The target was a bacterial protein annotated by prediction as a lactoylglutathione lyase. Its site centred on an exposed β-strand, which offered backbone hydrogen bonds along its edge and a patch of nonpolar side chains alongside. The binder was an 83-residue miniprotein. All structures and effects on binding described here came from a prediction model, and none was measured in the laboratory.

Target sequence: MKLNHINLPVRDVAATRDFFTKHFGLVTQMEVGKNFLALLLDDVGLVLNLSNFEKGAVGEVVYHKDFHVGFFVESHERVDAMYASMAADGAASEPPERREGRYGFYVNAPGGFVVEVARMDESFLS

Starting binder sequence: MKVFAVKPKKSVTGWMKLTVEDSDGEEYDVKVNVKASPGEEVEVELPLDDDDENDYKILTAVLYYLNSKGEEVDKEEFSVEFR

Co-folded model of the target and the binder:
Amino acid sequence: MKLNHINLPVRDVAATRDFFTKHFGLVTQMEVGKNFLALLLDDVGLVLNLSNFEKGAVGEVVYHKDFHVGFFVESHERVDAMYASMAADGAASEPPERREGRYGFYVNAPGGFVVEVARMDESFLS
Amino acid sequence: MKVFAVKPKKSVTGWMKLTVEDSDGEEYDVKVNVKASPGEEVEVELPLDDDDENDYKILTAVLYYLNSKGEEVDKEEFSVEFR
């Protein structure tokens, strides 16, 4: 058993989809309507659903300030490359920071939640 | 969850594009990636809820075959219903 699928309600499905496909290399498996649902896949079996079933009645989806999803990546160089790509689009503002056993940054996704990109020391991940 | 199935005539990496109608007459465009071997039946699951109150219909269903560059090189129409 592993955590392998997540549904995140968002007001702007298309913008949030494009953020993940552009910067995280996720692949669109399914789209429903203009802004109802996008189903994204990674290469290791994660299913990321982005949904807006409230037909605009919800308005702004609000996530708690401590909510985030994270991607652990293979190297400091990968962290730097992803930061540069997102900063060029105006999505990321705080550069990667080294803290004990971690090198990474946070970004605000168009969906209104925080995304973490980090490289962790091998001893932490194994 | 709504499920339909197709049996493509040849090996496919492509997009299944549908027009789906709900019980209120609202139409939705659906696009789903499909991969299959020749002669293999492929089940397609759509996360359409409201199974008690909504009776979805498939109005059109077309499979677009893609080449290795992602270009549409063929298509196949299906007449299918949700199971």

The binder's third strand paired with the target's strand, forming backbone hydrogen bonds from binder D29, K31 and N33 to target G33, E31 and Q29, respectively. Between these, binder Y28, V30 and V32 rested against target F36, V32 and M30. Binder L46 and P47 also covered target M30, and the proline reached target L37. Each variant was made from the best design so far, called the parent sequence, and compared with it. Mutations always refer to the binder.

The first variant was V30->I/K31->H/P47->E, which altered the valine on target V32, the lysine paired with target E31 and the proline on target M30 and L37. Incorporating these mutations was predicted to reduce affinity sharply. The model could no longer place the binder reliably. A carboxylate beside nonpolar residues is costly to desolvate, and isoleucine may have crowded the strands, but neither effect was isolated.

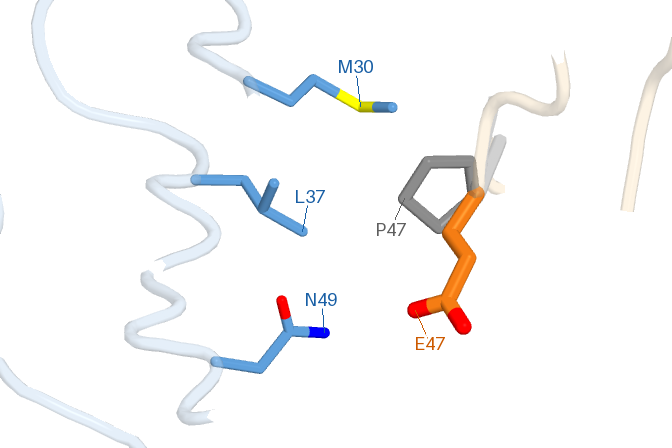
P47->E is overlaid on the parent's pose near target M30, L37 and N49, with the old side chain gray, the new one orange and target residues blue. Dashes in these pictures mark polar contacts in a single prediction; a bond that most other predictions lack is treated as absent in the text.

P8->V/E53->D/T60->A changed residues with no steady hold on the target, in the binder's first strand, a loop and its fifth strand. The predicted effect on binding was favorable, and this variant became the parent sequence. The new residues also stayed clear of the target, although binder P47 gained target V32 and binder L46 left target M30. Valine suits a β-strand better than proline, so the benefit may have come through the binder's fold.

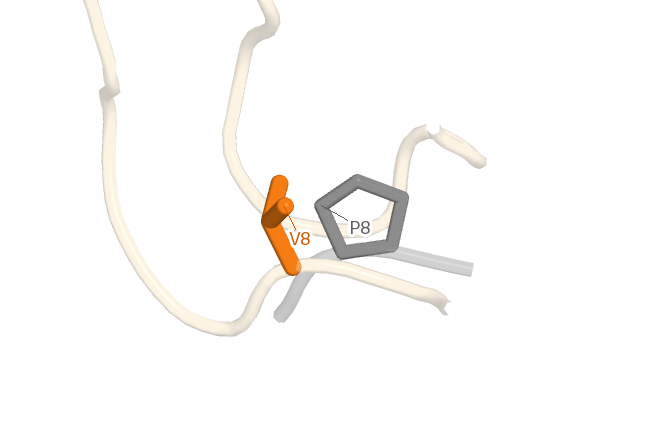
P8->V is shown with no target residue close enough to draw.

Y28->L/D29->E/K31->H replaced the tyrosine on target F36 and the residues paired with target G33 and E31. With these mutations present, the binder's hold was predicted to loosen. Binder L28 lay against target V32 instead of F36, while the backbone bonds survived. Those bonds need no particular side chain, so the cost may have come from altered packing or from losing a positive charge near target E31.

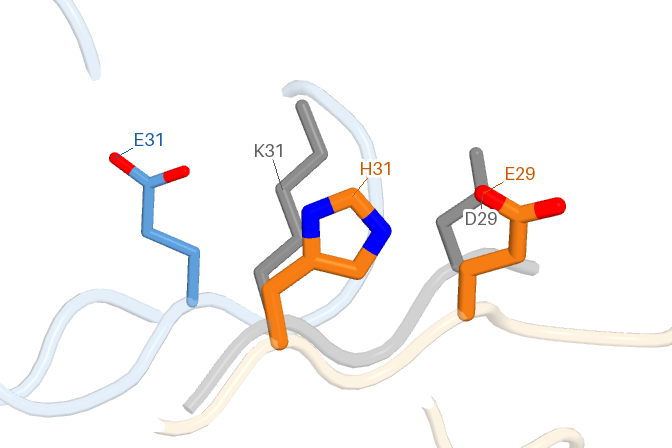
D29->E and K31->H are shown beside target E31.

V30->I/K31->N changed the valine, now lying against both target M30 and V32, and its neighbor paired with target E31. Under these mutations, predicted affinity fell steeply, and no dependable complex emerged. Position 30 may have lacked room for an extra methyl group, though asparagine, a poor strand former, could also have contributed.

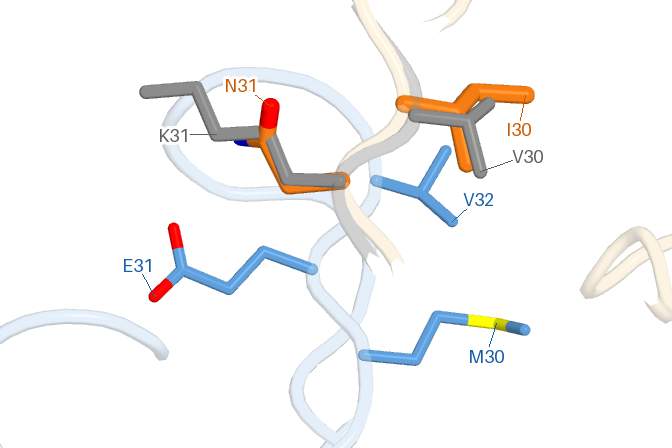
V30->I and K31->N are overlaid on the parent's pose beside target M30, E31 and V32.

Y28->R/V30->K/K31->R put long, basic side chains at the positions meeting target F36, the M30 and V32 patch, and E31. For this variant, predicted association was strongly disfavored relative to the parent sequence. Its placement was too uncertain to assign contacts. The likeliest liability was lysine at position 30, which would have pressed a charge into a nonpolar patch.

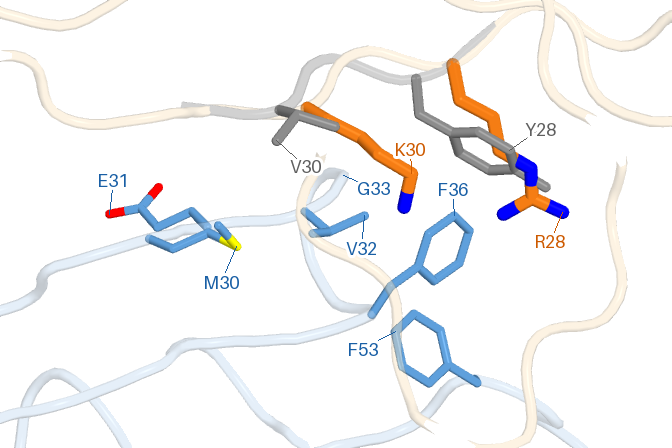
Y28->R and V30->K are overlaid on the parent's pose near target M30, V32, G33 and F36.

Y28->F/V62->I removed the hydroxyl from the ring on target F36 and enlarged a fifth-strand residue away from the interface. Incorporating the pair was predicted to leave affinity about the same, and the parent sequence was kept. Binder F28 settled on target V32, and I62 made no lasting contact. Apparently neither the hydroxyl nor steady contact with target F36 was essential.

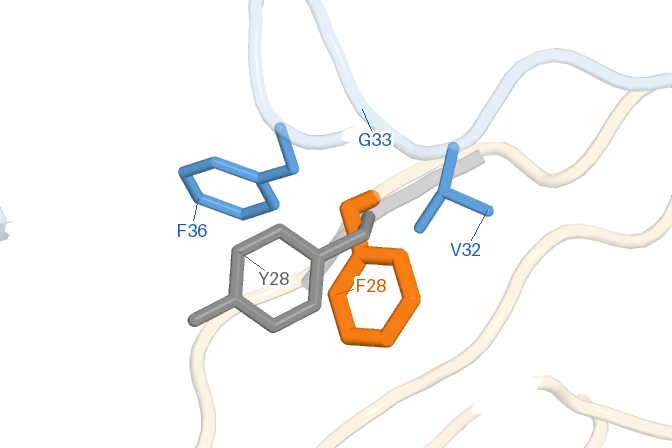
Y28->F is shown with target V32, G33 and F36.

M1->G/D55->H altered the binder's first residue and a loop aspartate, neither of which engaged the target. The computed effect on binding was essentially neutral, so neither was retained. The replacements likewise remained out of contact, consistent with tolerant positions outside the interface.

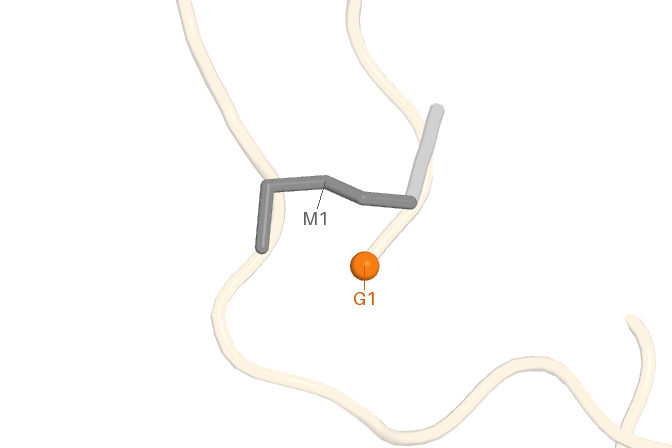
M1->G is shown with no target residue within drawing range.

Y28->I/V30->P/P47->L changed the tyrosine on target F36 and the valine and proline that shared target M30 and V32. With these substitutions in place, the predicted hold loosened drastically, leaving no well-defined binding position. Proline lacks an amide hydrogen and restricts the backbone, so at position 30 it probably distorted the pairing strand, whatever the other mutations did.

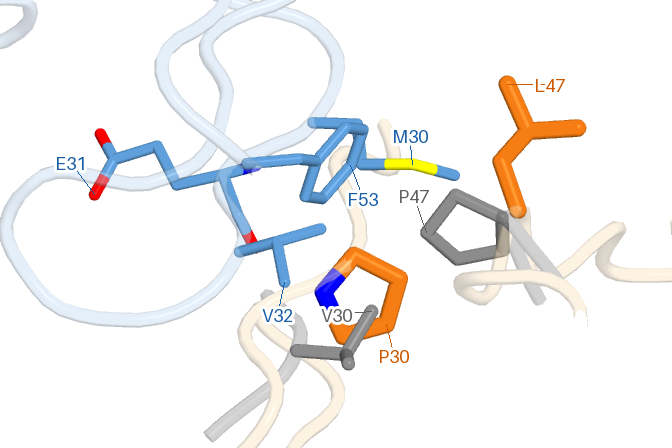
V30->P and P47->L are overlaid on the parent's pose near target M30, E31, V32 and F53.

Y28->W/D29->L/V32->Q affected the binder's contacts with target F36, G33 and M30, respectively. Under this combination, computed affinity dropped a long way, and the model found no convincing arrangement. Glutamine brought a polar amide to the methionine, and tryptophan demanded more space, either of which could have upset the fit.

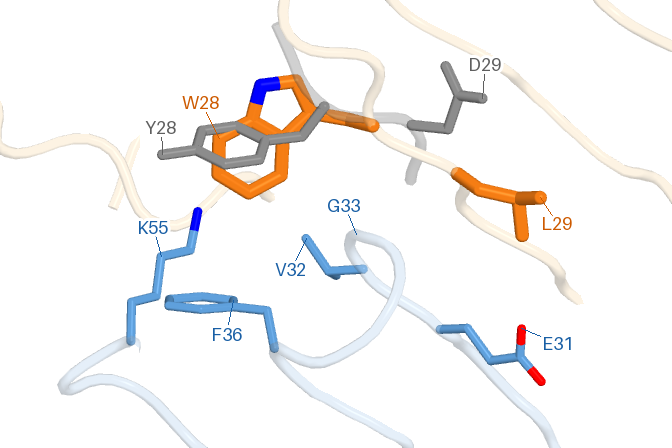
Y28->W and D29->L are shown near target E31, V32, G33 and F36.

V32->A/P47->G shortened two binder residues that lay on target M30, the proline also touching target V32. For the binder carrying both, modelled association was far less favorable than for the parent sequence. No reliable interface remained. The smaller residues presumably left the methionine poorly covered, and glycine may also have made the loop too mobile.

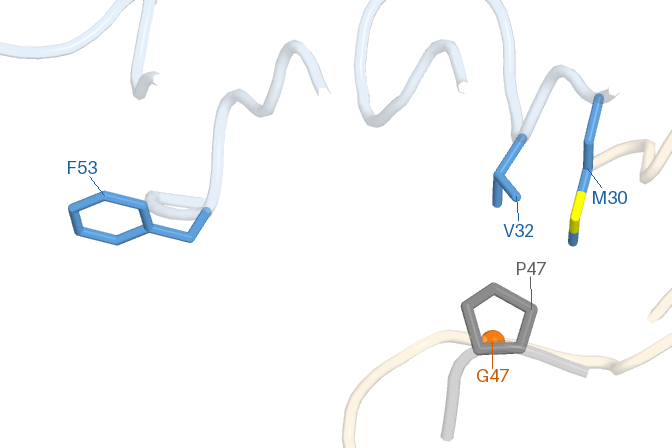
P47->G is shown with target M30, V32 and F53.

D29->N/V30->K/K31->L rewrote the middle of the strand, opposite target G33, M30, V32 and E31. Incorporating these changes was predicted to weaken binding severely, and the binder's position was again unresolved. This repeated the result of the earlier variant with lysine at position 30, strengthening the inference that a charge was unwelcome there.

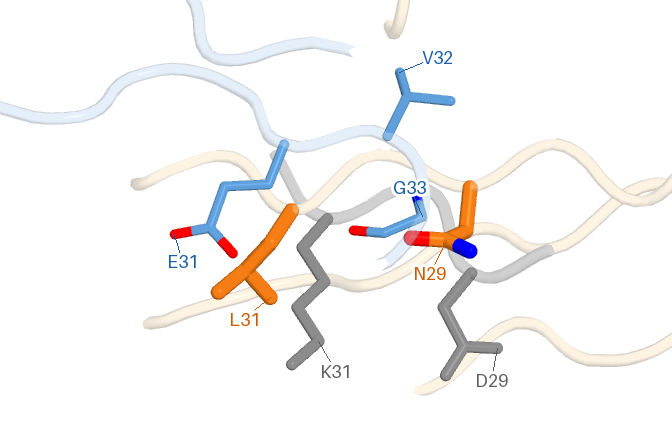
D29->N and K31->L are overlaid on the parent's pose beside target E31, V32 and G33.

Y28->F/E45->H/L46->I changed the ring on target F36, a fourth-strand glutamate that grazed target M30, and the adjacent leucine, by now out of steady contact. The modelled effect on binding was favorable, and all three entered the parent sequence. Binder F28 spread across target V32, G33 and F36, while H45 only brushed target M30 and I46 stayed clear. Binder N33 stopped packing against target Q29, and P47 left target V32. Since Y28->F had appeared in a neutral variant, the fourth-strand changes may have helped, perhaps by steadying the sheet.

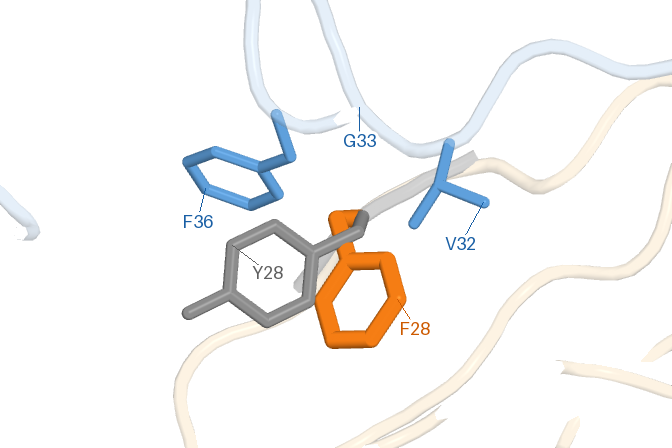
Y28->F is shown against target V32, G33 and F36.

D22->E/D29->Y/K31->R combined a second-strand position outside the interface with the residues paired to target G33 and E31. Given these mutations, the binder's hold was expected to loosen greatly. No trustworthy complex was obtained. The bulk of tyrosine might have hindered pairing, but the contacts offered no explanation.

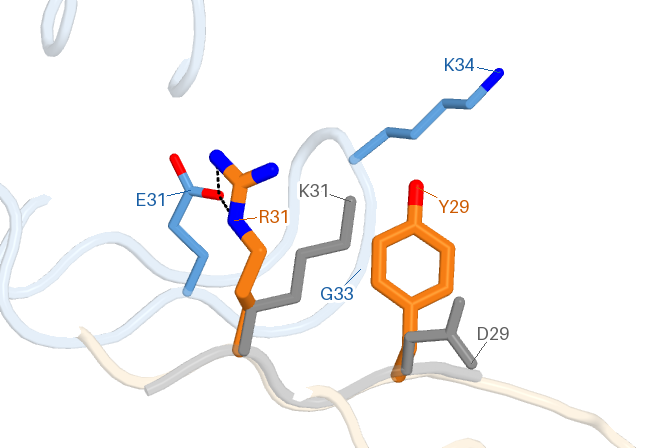
D29->Y and K31->R are shown near target E31, G33 and K34.

D29->G/V44->A trimmed the aspartate paired with target G33 and a valine that lightly touched target M30. Under these mutations, predicted affinity went down. Binder G29 kept the backbone bond, but A44 no longer reached the target. Binder N33 and P47 regained their packing on target Q29 and V32, evidently without compensating. Both replacements favor strands less than what they replaced, which may have softened the sheet.

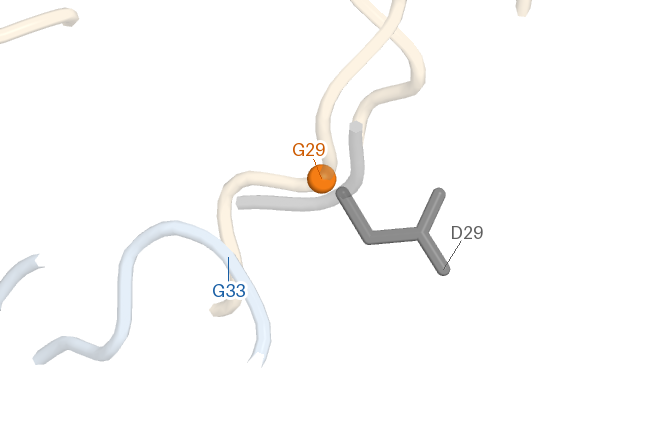
D29->G is shown opposite target G33.

M1->G/I58->L changed the first residue and a fifth-strand isoleucine, both without steady target contacts. For this variant, computed association was favored over the parent sequence, which it replaced. Neither new residue met the target, and binder P47 lost its contact with target M30, so the interface did not explain the gain. The earlier neutral variant containing M1->G pointed tentatively to the leucine.

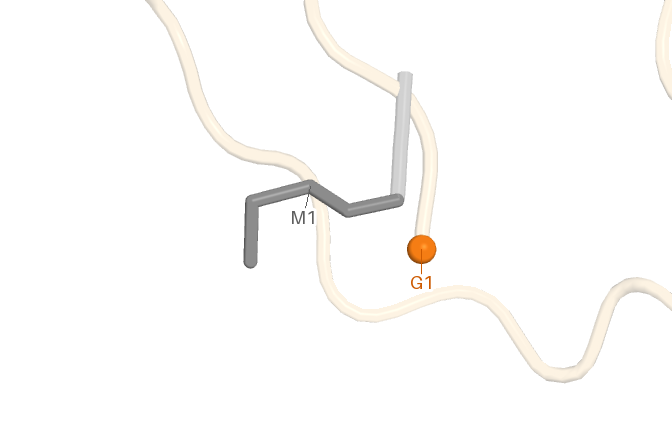
M1->G is shown without any target residue nearby.

F28->R/V44->I replaced the ring lying across target V32, G33 and F36 and enlarged the valine at the edge of target M30. Incorporating the pair was predicted to boost affinity, and both were carried forward. Binder R28 lay along target V32 and F36 and formed a salt bridge with target E54, while I44 still only skimmed target M30. Binder V32, I46 and P47 gained contacts with target Q29, M30 and L39, respectively. Arginine probably suited this spot because its aliphatic stem covered nonpolar surface while its tip reached an acid, although I44 may have shared the credit. Arginine's earlier setback therefore more likely reflected the accompanying mutations.

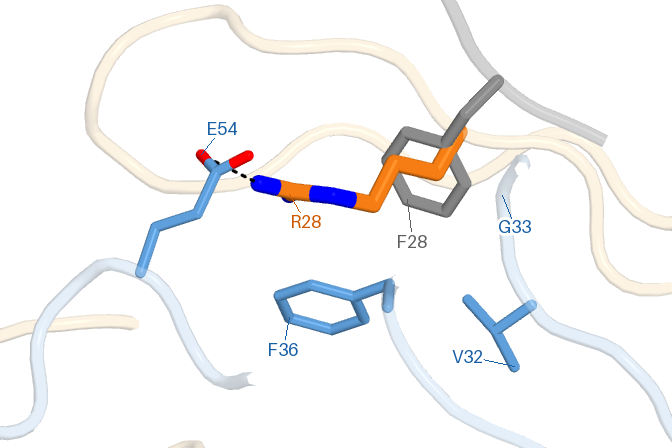
F28->R is shown with target V32, G33, F36 and E54.

V30->L/P47->R changed the valine on target M30 and V32 and the proline, which now sat on target L37 and L39. The predicted effect on binding was strongly detrimental, with no settled placement of the binder. Arginine would have brought bulk and charge to the leucines, and a larger residue at position 30 may again have fitted poorly.

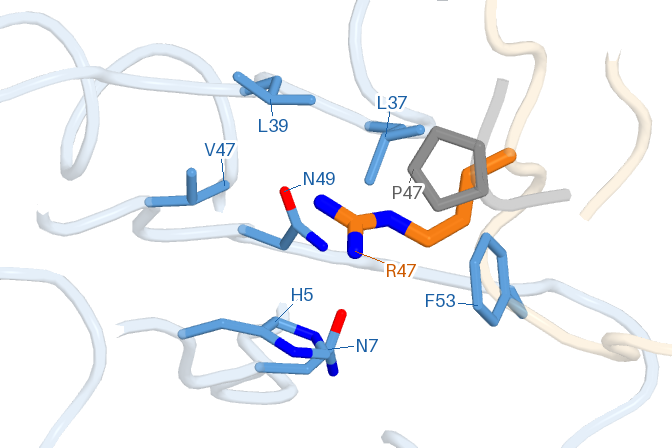
P47->R is overlaid on the parent's pose among target residues including L37, L39, N49 and F53.

K31->G/D49->Y altered the lysine paired with target E31 and a loop aspartate resting on target F53. With both present, the modelled hold loosened dramatically, and the interface could not be defined. Glycine may have destabilized the pairing strand, or tyrosine may have been too large for the space beside the phenylalanine.

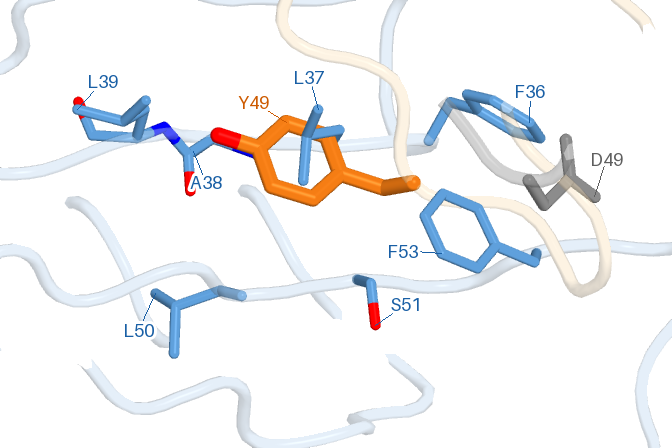
D49->Y is overlaid on the parent's pose near target residues including F36, L37, L39 and F53.

V32->A/N54->R changed the binder valine on target Q29 and M30 and a loop asparagine against target K55. Under these mutations, expected affinity fell sharply, and the model settled on no credible complex. Alanine again reduced the cover over the methionine, while arginine set a positive charge beside a lysine. Either could have been responsible.

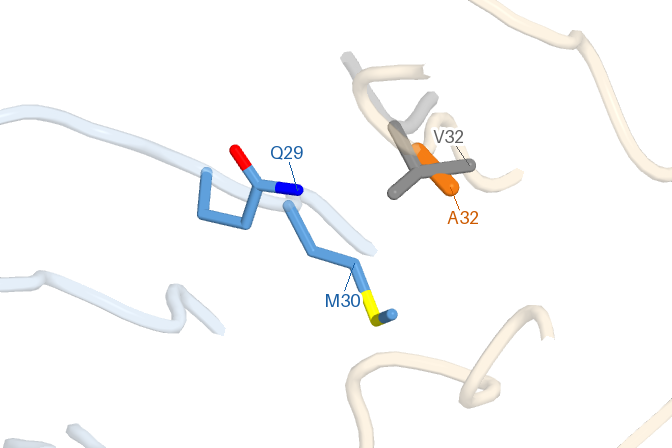
V32->A is overlaid on the parent's pose beside target Q29 and M30.

The best design was thus the one formed by adding F28->R/V44->I. Relative to the start it carried M1->G/P8->V/Y28->R/V44->I/E45->H/L46->I/E53->D/I58->L/T60->A. It was predicted to bind far better than the starting design, through a confidently modelled interface.

Final binder sequence: GKVFAVKVKKSVTGWMKLTVEDSDGEERDVKVNVKASPGEEVEIHIPLDDDDDNDYKLLAAVLYYLNSKGEEVDKEEFSVEFR

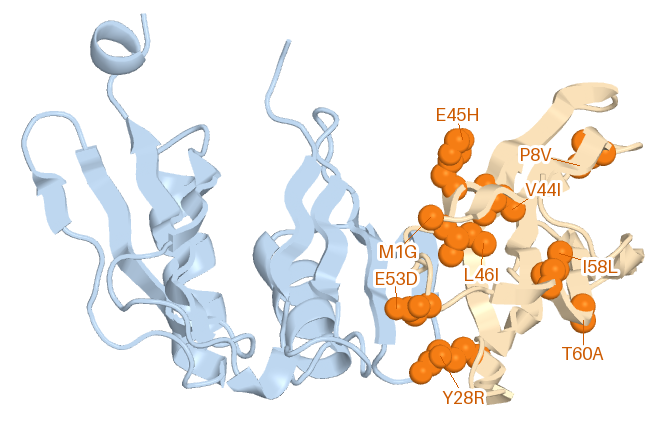
The final complex is shown with the target pale blue, the binder pale orange and side chains that differ from the start as orange spheres.

The predictions favored a binder that paired a regular strand with the target's edge, joining binder D29, K31 and N33 to target G33, E31 and Q29, with N33 also bonding to the backbone of target T28. They favored compact nonpolar cover for target M30 and V32, supplied by valines at binder positions 30 and 32 with help from I46, and a proline at 47 against target L37 and L39. Position 28 accepted an aromatic ring, but the best design used arginine, which combined packing on target V32 and F36 with a salt bridge to target E54. At the rim, binder D24 formed a salt bridge with target K55, and binder D49 and N54 rested on target F53 and K55.

Every variant that changed binder position 29, 30, 31, 32 or 47 was predicted to bind worse, although always with other mutations present. The predictions thus argued against charged or polar groups on the nonpolar patch, proline or glycine in the pairing strand, and resizing the central valines. They favored preserving that core while adjusting its rim and the supporting strands.